# Mutating a nanobody against a Yersiniaceae DUF7480 protein

The target was a DUF7480 domain-containing protein from Yersiniaceae.

Target sequence: MASNSGEGVCFHVPDSKNYQPSLIAINPRDTPPQRLSVVDAPDLTINNGMLCIPPGFYSFPSAGQFIVRYILTSPTDSESPRSVVAGIELSDGQIKNIPLSDAEITR

Starting nanobody, numbered sequentially: QLQLVESGGGLVQAGGSMRLSCAASGSIDFNFVGWHRQAPGKQRELVAAIIDGYTYYDDSVKGRFTISRDNTKNTVYLQMNSLKVEDTAVYYCARYNFGVGRGDSYWGQGTQVTVSS

The predicted pose of the binder on its target:
């Protein structure tokens, strides 16, 4: 579940353990694959089960729909990577999750 | 359930080349895949990935390794050139099963690559 706070746009990470993001992609919903913006080894951390994207990392507009993908890896746990996708909509200072089609989730 | 099987590993001398393959048991598109590796006594690390239209490489392998895919064969490849002793590891194929919840992904069983000097 995504939320908007003073720390930016935050995503709940269930059972986060020591997972941290090794890759994140933040793009407007209709971005074609050739134009995806992806950040490897992002300077982001998961704290208290929340992955927060501060405005200095990515400046979300006041309105729009976005697809956010991140790959989580554990430096001290040999468990599988986790690959999370979230659809979000921003409007009037609010943020909500939006459903994505199967093709938007994995294709 | 989806099964991933890596192959192509083995012993190779430093400076040599090797191509790893990862075959899927079911019909899938490899638009979200990666190769990870784990050296003895080390943690598993991401080596290369395809994220839809984006291709990622770790700095330690950039220019030497190439990830590619053949969706008609349900196979993803890792071409490894100019191999170094430091590349010795078990290499695991990952199919990133992107999801809205936990996002658990699939591993293969791994294939050993040993680079001798």
């Amino acid at each position: 579940m995504a939320s908007n706070s003073g720390e930016g746009v935050c995503f709940h990470v269930p059972d986060s353990k020591n997972y941290q993001p090794s890759l994140i992609a933040i793009n407007p919903r209709d971005t074609p694959p050739q134009r995806l913006s992806v950040v490897d080894a992002p300077d982001l951390t998961i704290n208290n089960g929340m992955l927060c994207i501060p405005p200095g990392f990515y400046s979300f507009p006041s309105a729009g729909q976005f697809i956010v993908r991140y790959i989580l890896t554990s430096p001290t746990d040999s468990e599988s990577p986790r690959s999370v996708v979230a659809g979000i909509e921003l409007s009037d200072g609010q943020i909500k999750n939006i459903p994505l089609s199967d093709a938007e989730i994995t294709r | 359930q989806l099964q991933l099987v890596e192959s192509g590993g083995g012993l190779v001398q430093a400076g040599g080349s090797m191509r790893l393959s990862c075959a899927a048991s079911g019909s899938i598109d490899f638009n979200f895949v990666g190769w990870h590796r784990q050296a003895p006594g080390k943690q598993r690390e991401l080596v290369a990935a395809i994220i839809d239209g984006y291709t990622y490489y770790d700095d330690s392998v950039k220019g030497r390794f190439t990830i590619s895919r053949d969706n008609t064969k349900n196979t993803v490849y890792l071409q490894m050139n100019s191999l170094k002793v430091e590349d010795t590891a078990v290499y695991y194929c990952a199919r990133y099963n992107f999801g809205v919840g936990r996002g658990d992904s699939y591993w293969g069983q791994g294939t050993q690559v040993t680079v001798s000097s």

Every structure and binding outcome here was predicted by computation, and none was measured.

## CDR3 and its neighbours

The first mutant was Gly103→Ser, at a CDR3 glycine whose backbone hydrogen-bonded to that of target Ser83. It ranked lower than its parent, the starting design. That bond survived, but binder Arg102 lost its backbone bond to target Arg82, so the added side chain may have nudged the loop.

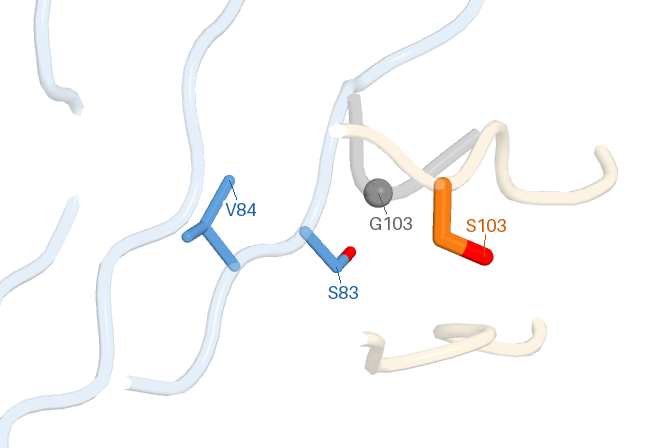
Gly103→Ser beside target Ser83 and Val84, with the old residue in gray, the new one in orange and the target in blue. These views use one predicted model apiece and draw its polar contacts as dashes; the description keeps to bonds found in a majority of the models.

Phe32→Tyr + Ile51→Val + Ser105→Asn changed all three CDRs. Phe32 had rested against target Arg69 and Arg107, and Ile51 against target Leu23, while Ser105 had hydrogen-bonded to target Pro81 and Ser83. Predicted binding was far weaker. The nanobody could not be placed reliably, which left no contacts to interpret.

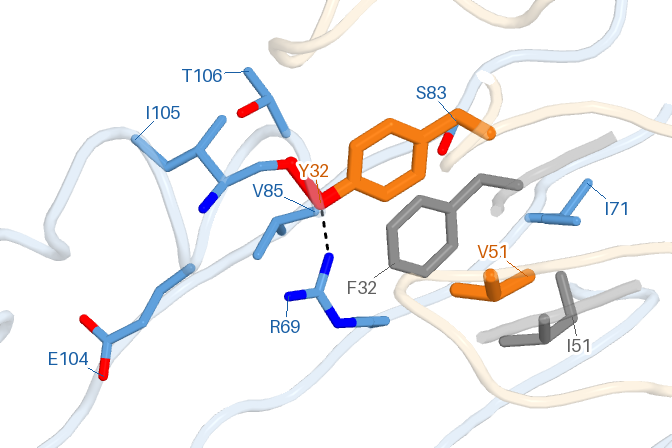
Phe32→Tyr and Ile51→Val near target Arg69, Ile71 and Thr106.

Phe98→Tyr added a hydroxyl to a CDR3 ring nestled among target Arg69, Ile71, Ser83, Val84 and Val85. The modelled interface deteriorated sharply, and no dependable binding mode emerged. This partly hydrophobic site probably offered the hydroxyl neither room nor a good partner.

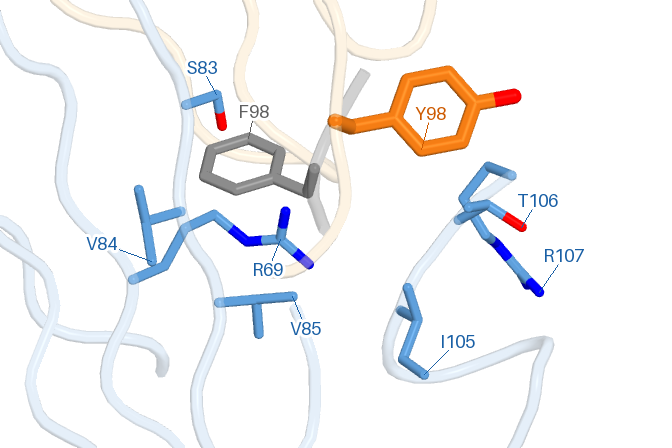
Phe98→Tyr among target Arg69, Ser83, Val84 and Val85.

## CDR2 and the Val38–Asp40 surface

Thr55→Ile altered a CDR2 residue with no consistent target contact. The mutant ranked higher and became the parent. Isoleucine made no lasting contact either, so the contacts did not explain the gain.

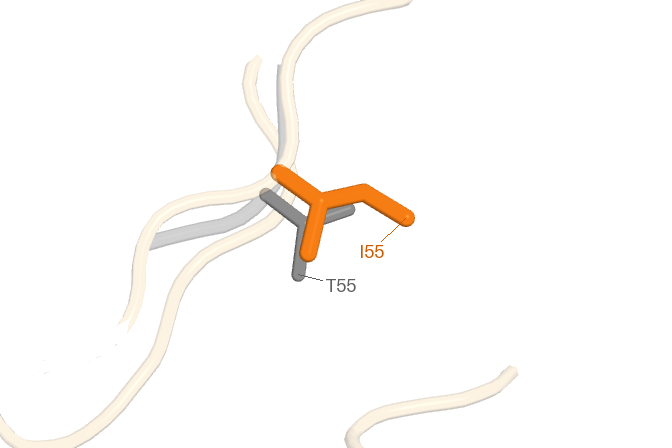
Thr55→Ile, with no target residue near enough to draw.

Next door, Tyr56→Val removed a ring that lay against target Asp40. Predicted binding was much stronger, and the mutation was carried forward. Val56 now met target Val38. A compact hydrophobic side chain likely suited this strand surface better than a bulky ring beside a carboxylate.

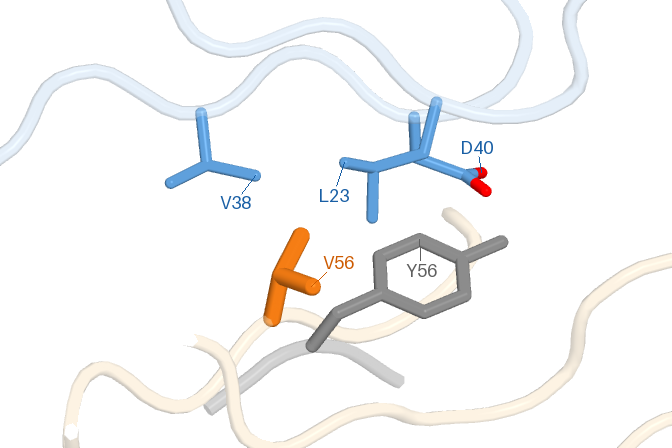
Tyr56→Val facing target Leu23, Val38 and Asp40.

Asp52→Trp + Val100→Trp replaced a CDR2 salt bridge to target Arg107 and a CDR3 contact with target Ile105. This mutant ranked far lower and gave no trustworthy complex. Losing the charge pair or adding either large ring could have been responsible.

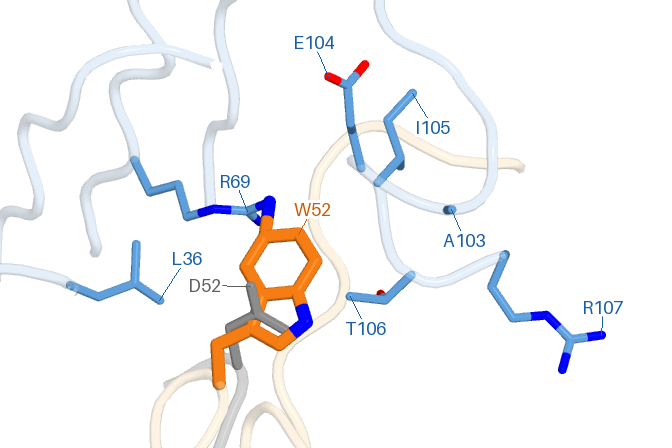
Asp52→Trp near target Leu36, Arg69 and Arg107.

Val56→Trp changed the residue that leaned on target Val38. The modelled interface deteriorated badly. Tryptophan lay against target Asp40 and hydrogen-bonded to it, but the Val38 contact was gone, and binder Val100 let go of target Ile105. As with tyrosine, a large ring seemed to fit poorly, even with an added hydrogen bond.

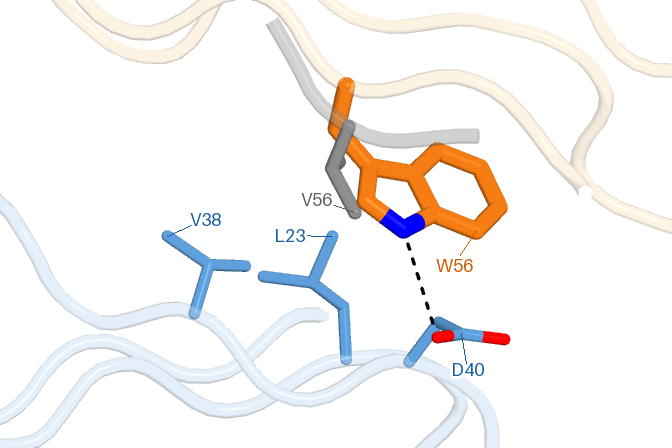
Val56→Trp with target Leu23, Val38 and Asp40.

## Loops around the target's Ser83 strand and C-terminus

Gly99→Arg + Tyr106→Asp both fell in CDR3. Gly99 had paired its backbone with target Ser83 and Val85, and Tyr106 had only grazed target Pro81. The modelled interface improved, making this the new parent. Arg99 kept the pairing and Asp106 had no regular partner. Binder Ser105 gained hydrogen bonds to target Ser80 and Pro81, while binder Asn31 lost its bond to target Arg107. The pairing apparently did not require glycine, but neither mutation could be credited alone.

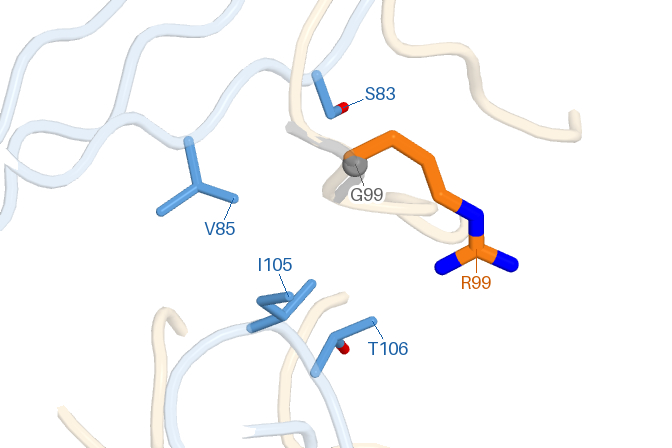
Gly99→Arg beside target Ser83, Val85, Ile105 and Thr106.

Asp29→Tyr + Phe32→His + Val56→Arg followed. In CDR1, Asp29 had no stable contact and Phe32 sat against target Arg69 and Thr106, while Val56 in CDR2 touched target Val38. Predicted binding became much weaker. Tyr29 stayed uninvolved, His32 hydrogen-bonded to the backbone of target Thr106 and Arg107, and Arg56 formed a salt bridge with target Asp40. Polar contacts carry a cost in displaced water, and these may not have repaid the lost packing against Arg69 and Val38.

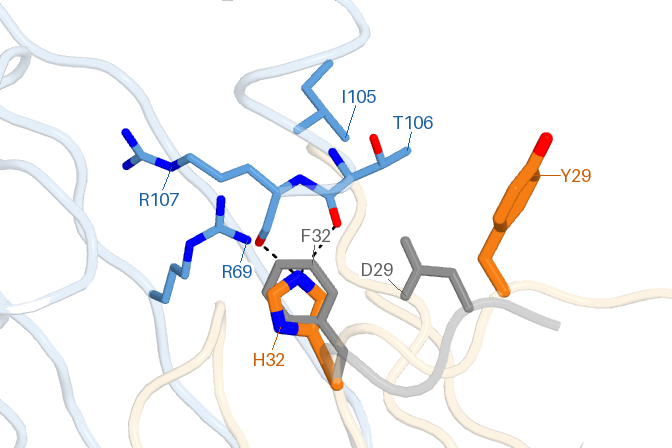
Phe32→His and Asp29→Tyr with target Arg69, Thr106 and Arg107.

Asp29→Ser + Gly103→Asn + Asp104→Arg combined that idle CDR1 position with two CDR3 residues that brushed the target's Pro81–Val84 stretch. It ranked lower. Ser29 just reached target Arg107, and neither new CDR3 residue held a contact. Binder Arg99 and Arg102 lost their backbone bonds to the target strand, suggesting that the loop had shifted.

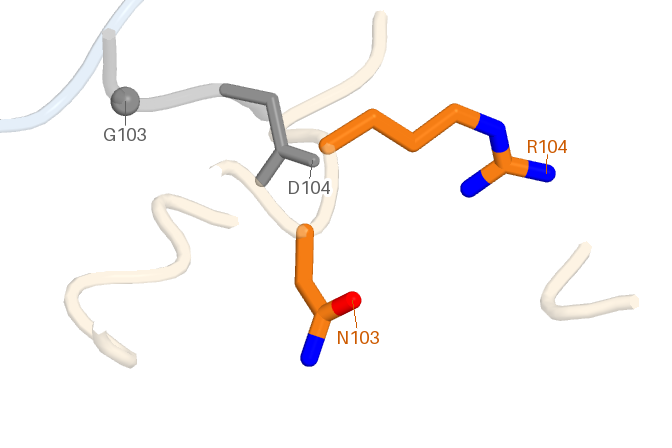
Gly103→Asn and Asp104→Arg, with the parent overlaid on the mutant's pose and no target residue close enough to draw.

In Ile51→Val + Val100→Thr + Asp106→Tyr, the outgoing Ile51 had packed against target Leu23, Val100 had skimmed target Val85 and Ile105, and Asp106 had lacked a partner. Predicted binding was stronger, and all three were kept, restoring the original Tyr106. Val51 still met Leu23, Thr100 settled against target Ile105, and Tyr106 grazed target Pro81. Hydrogen bonds returned from binder Asn31 to target Arg107 and from binder Gly103 to target Ser83. The loops may have seated better, though the individual contributions were not separated.

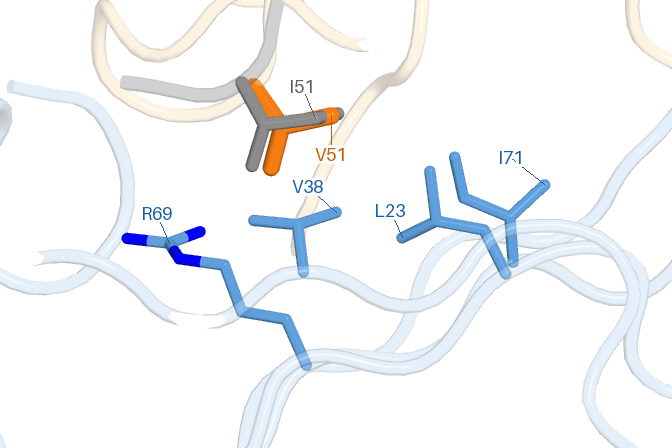
Ile51→Val near target Leu23, Val38, Arg69 and Ile71.

Ser105→Ile changed a CDR3 serine that lay against target Pro81, paired with its backbone and also hydrogen-bonded to target Ser83. The mutant ranked far below the parent. The isoleucine touched target Ile71 and Pro81 but made neither bond, so extra hydrophobic contact appeared to be a poor substitute.

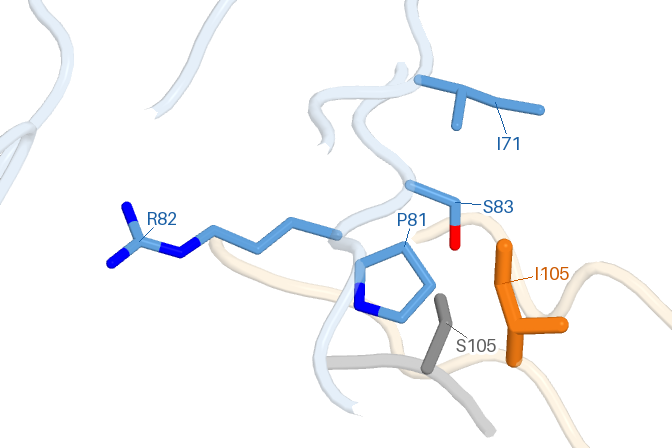
Ser105→Ile with target Ile71, Pro81 and Ser83.

Asn31→Glu replaced a CDR1 residue that rested on the target's terminal Arg107 and bonded to its backbone. Predicted binding weakened. Glutamate made only glancing contact and no salt bridge. It is longer than asparagine and lacks the amide donor, which probably mattered more than the nearby positive charge.

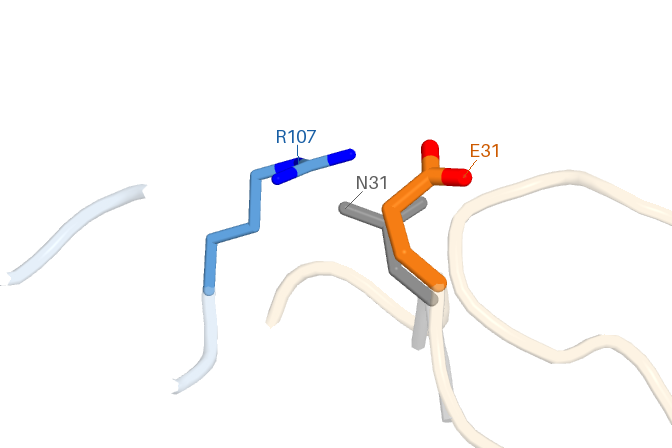
Asn31→Glu beside target Arg107.

Ser105→Arg revisited the serine bonded to target Pro81 and Ser83. The modelled interface deteriorated severely, with no reliable placement of the nanobody. A long, charged side chain was presumably hard to accommodate where the two backbones ran close together.

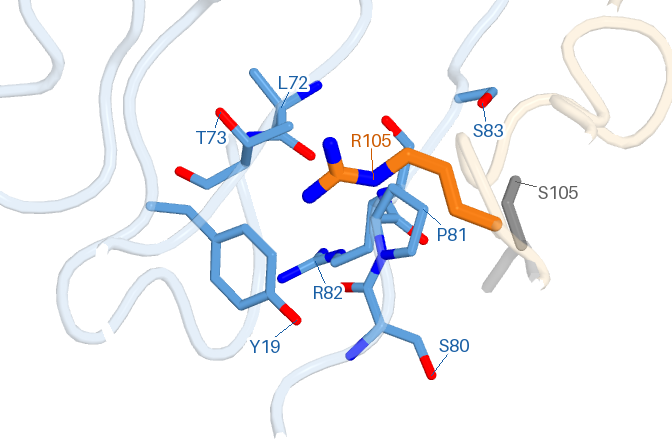
Ser105→Arg overlaid on the parent's pose, near target Thr73, Pro81, Arg82 and Ser83.

## CDR3 along target Asp15, Ile71 and Pro81

Asn97→Thr + Arg102→Gln changed one residue that brushed target Ser83 and another that formed a salt bridge with target Asp15. Arg102 had also bonded through its backbone to target Arg82, despite their like charges. Predicted binding was far weaker. Thr97 remained marginal, while Gln102 packed and hydrogen-bonded with Arg82. The lost salt bridge may have outweighed any relief of repulsion, though Thr97 could also have contributed.

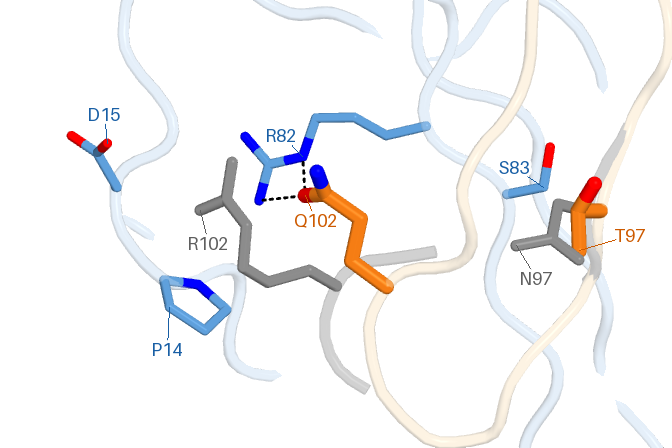
Arg102→Gln and Asn97→Thr with target Asp15, Arg82 and Ser83.

Tyr96→Phe took the hydroxyl off a ring lying against target Ile71. It ranked much lower. Phenylalanine kept that contact, so the contacts offered no clear explanation. The hydroxyl may have helped organize the nanobody itself.

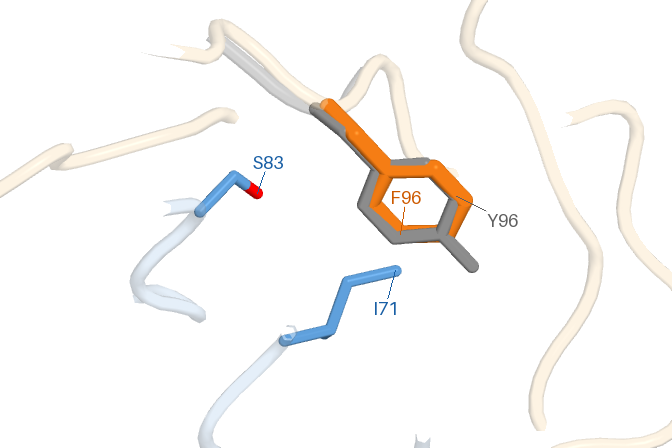
Tyr96→Phe beside target Ile71 and Ser83.

Asp58→Leu + Ser105→Leu replaced a CDR2 negative charge near target Asp40 and the serine bonded to target Pro81 and Ser83. The modelled interface deteriorated greatly. Leu58 only skimmed target Asp40 and Ala41, and Leu105 lay against target Pro81 and Arg82 without the serine's bonds. Binder Arg99 lost its bond to target Ser83, and binder Arg102 its salt bridge. Given the other mutants at 105, Leu105 was the likelier cause.

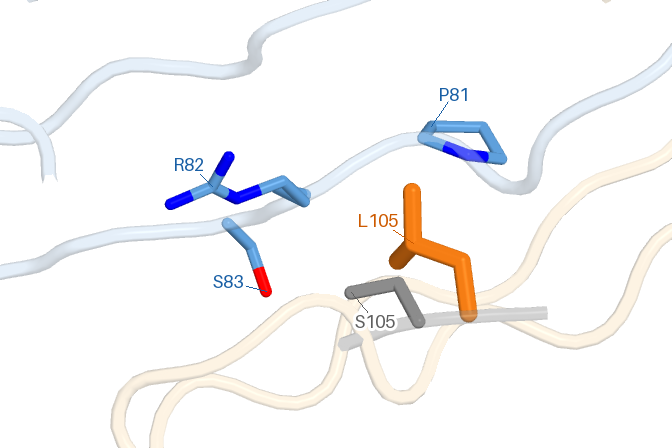
Ser105→Leu with target Pro81, Arg82 and Ser83.

Ala49→Val + Tyr57→Asn + Phe98→Tyr involved two CDR2 residues in light contact with target Leu23 and Asp40, respectively, plus the ring set among target Arg69, Ile71 and Ser83–Val85. This mutant ranked far lower. Val49 stayed peripheral, Asn57 held no contact, and Tyr98 no longer packed against Ile71. That agreed with the earlier Phe98→Tyr result, without clearing the other two mutations.

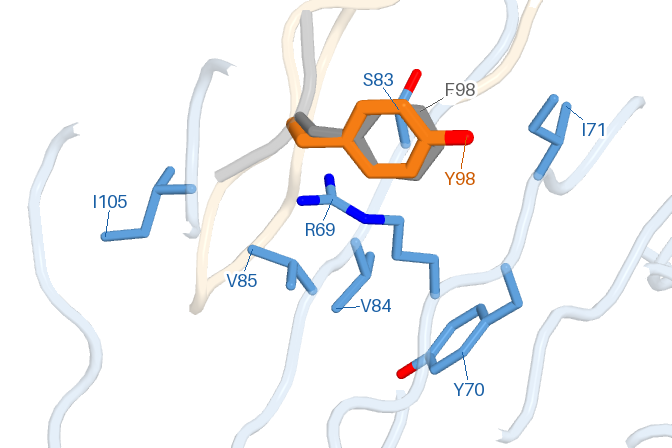
Phe98→Tyr with target Arg69, Ile71, Ser83 and Val85.

Ser105→Asn, now on its own, put an amide in place of the serine engaging target Pro81 and Ser83. Predicted binding was much weaker. Asparagine hydrogen-bonded to target Ser80, Pro81 and Ser83, but the backbone-to-backbone bond with Pro81 disappeared, as did the backbone bonds from binder Arg99 and Arg102 to the target strand. Even this modestly larger polar residue seemed to disrupt the pairing.

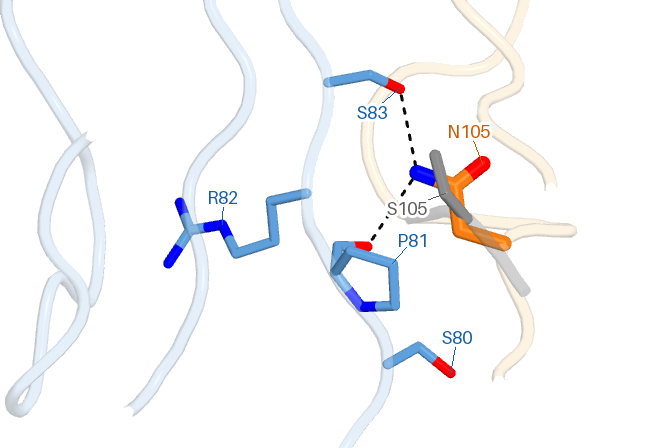
Ser105→Asn alongside target Ser80, Pro81, Arg82 and Ser83.

## The whole interface

The best design carried Ile51→Val + Thr55→Ile + Tyr56→Val + Gly99→Arg + Val100→Thr. It ranked far higher than the start, and its interface was predicted with confidence.

Final sequence: QLQLVESGGGLVQAGGSMRLSCAASGSIDFNFVGWHRQAPGKQRELVAAIVDGYIVYDDSVKGRFTISRDNTKNTVYLQMNSLKVEDTAVYYCARYNFRTGRGDSYWGQGTQVTVSS

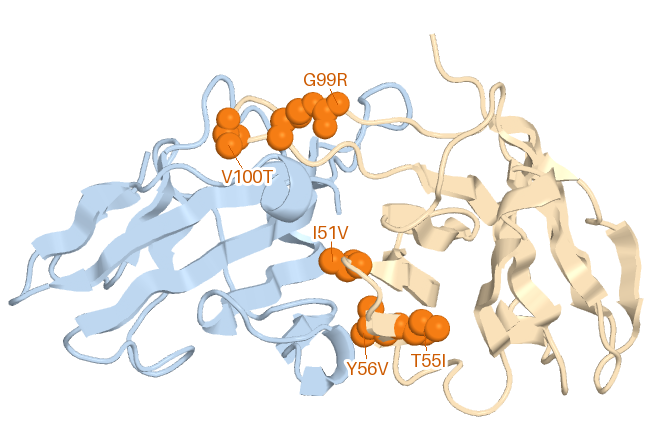
The final complex, with the target in pale blue, the nanobody in pale orange and side chains that differ from the start as orange spheres.

The predictions favored a CDR3 that laid its backbone along target Pro81–Val85, bonding through binder positions 99, 102, 103 and 105. Within that loop they preferred a small hydroxyl-bearing serine at 105, glycine at 103, phenylalanine at 98 and tyrosine at 96, with both rings against target Ile71. A positive Arg102 opposite target Asp15 also looked worth keeping, although it was never changed alone.

Outside CDR3, the clearest predicted gain came from a small hydrophobic valine at 56 against target Val38. The favored design also had an aliphatic residue at 51 on target Leu23, isoleucine at 55 for reasons that remained unclear, and Phe32 against target Arg69. The amide of Asn31 and the carboxylate of Asp52 together held target Arg107.

The models argued against bulky residues at 56, larger replacements for Ser105, glutamate at 31, and swapping phenylalanine and tyrosine at 96 or 98. Several lower-ranked mutants gained hydrogen bonds or salt bridges, so the predictions favored preserving close fit and backbone pairing over adding polar contacts.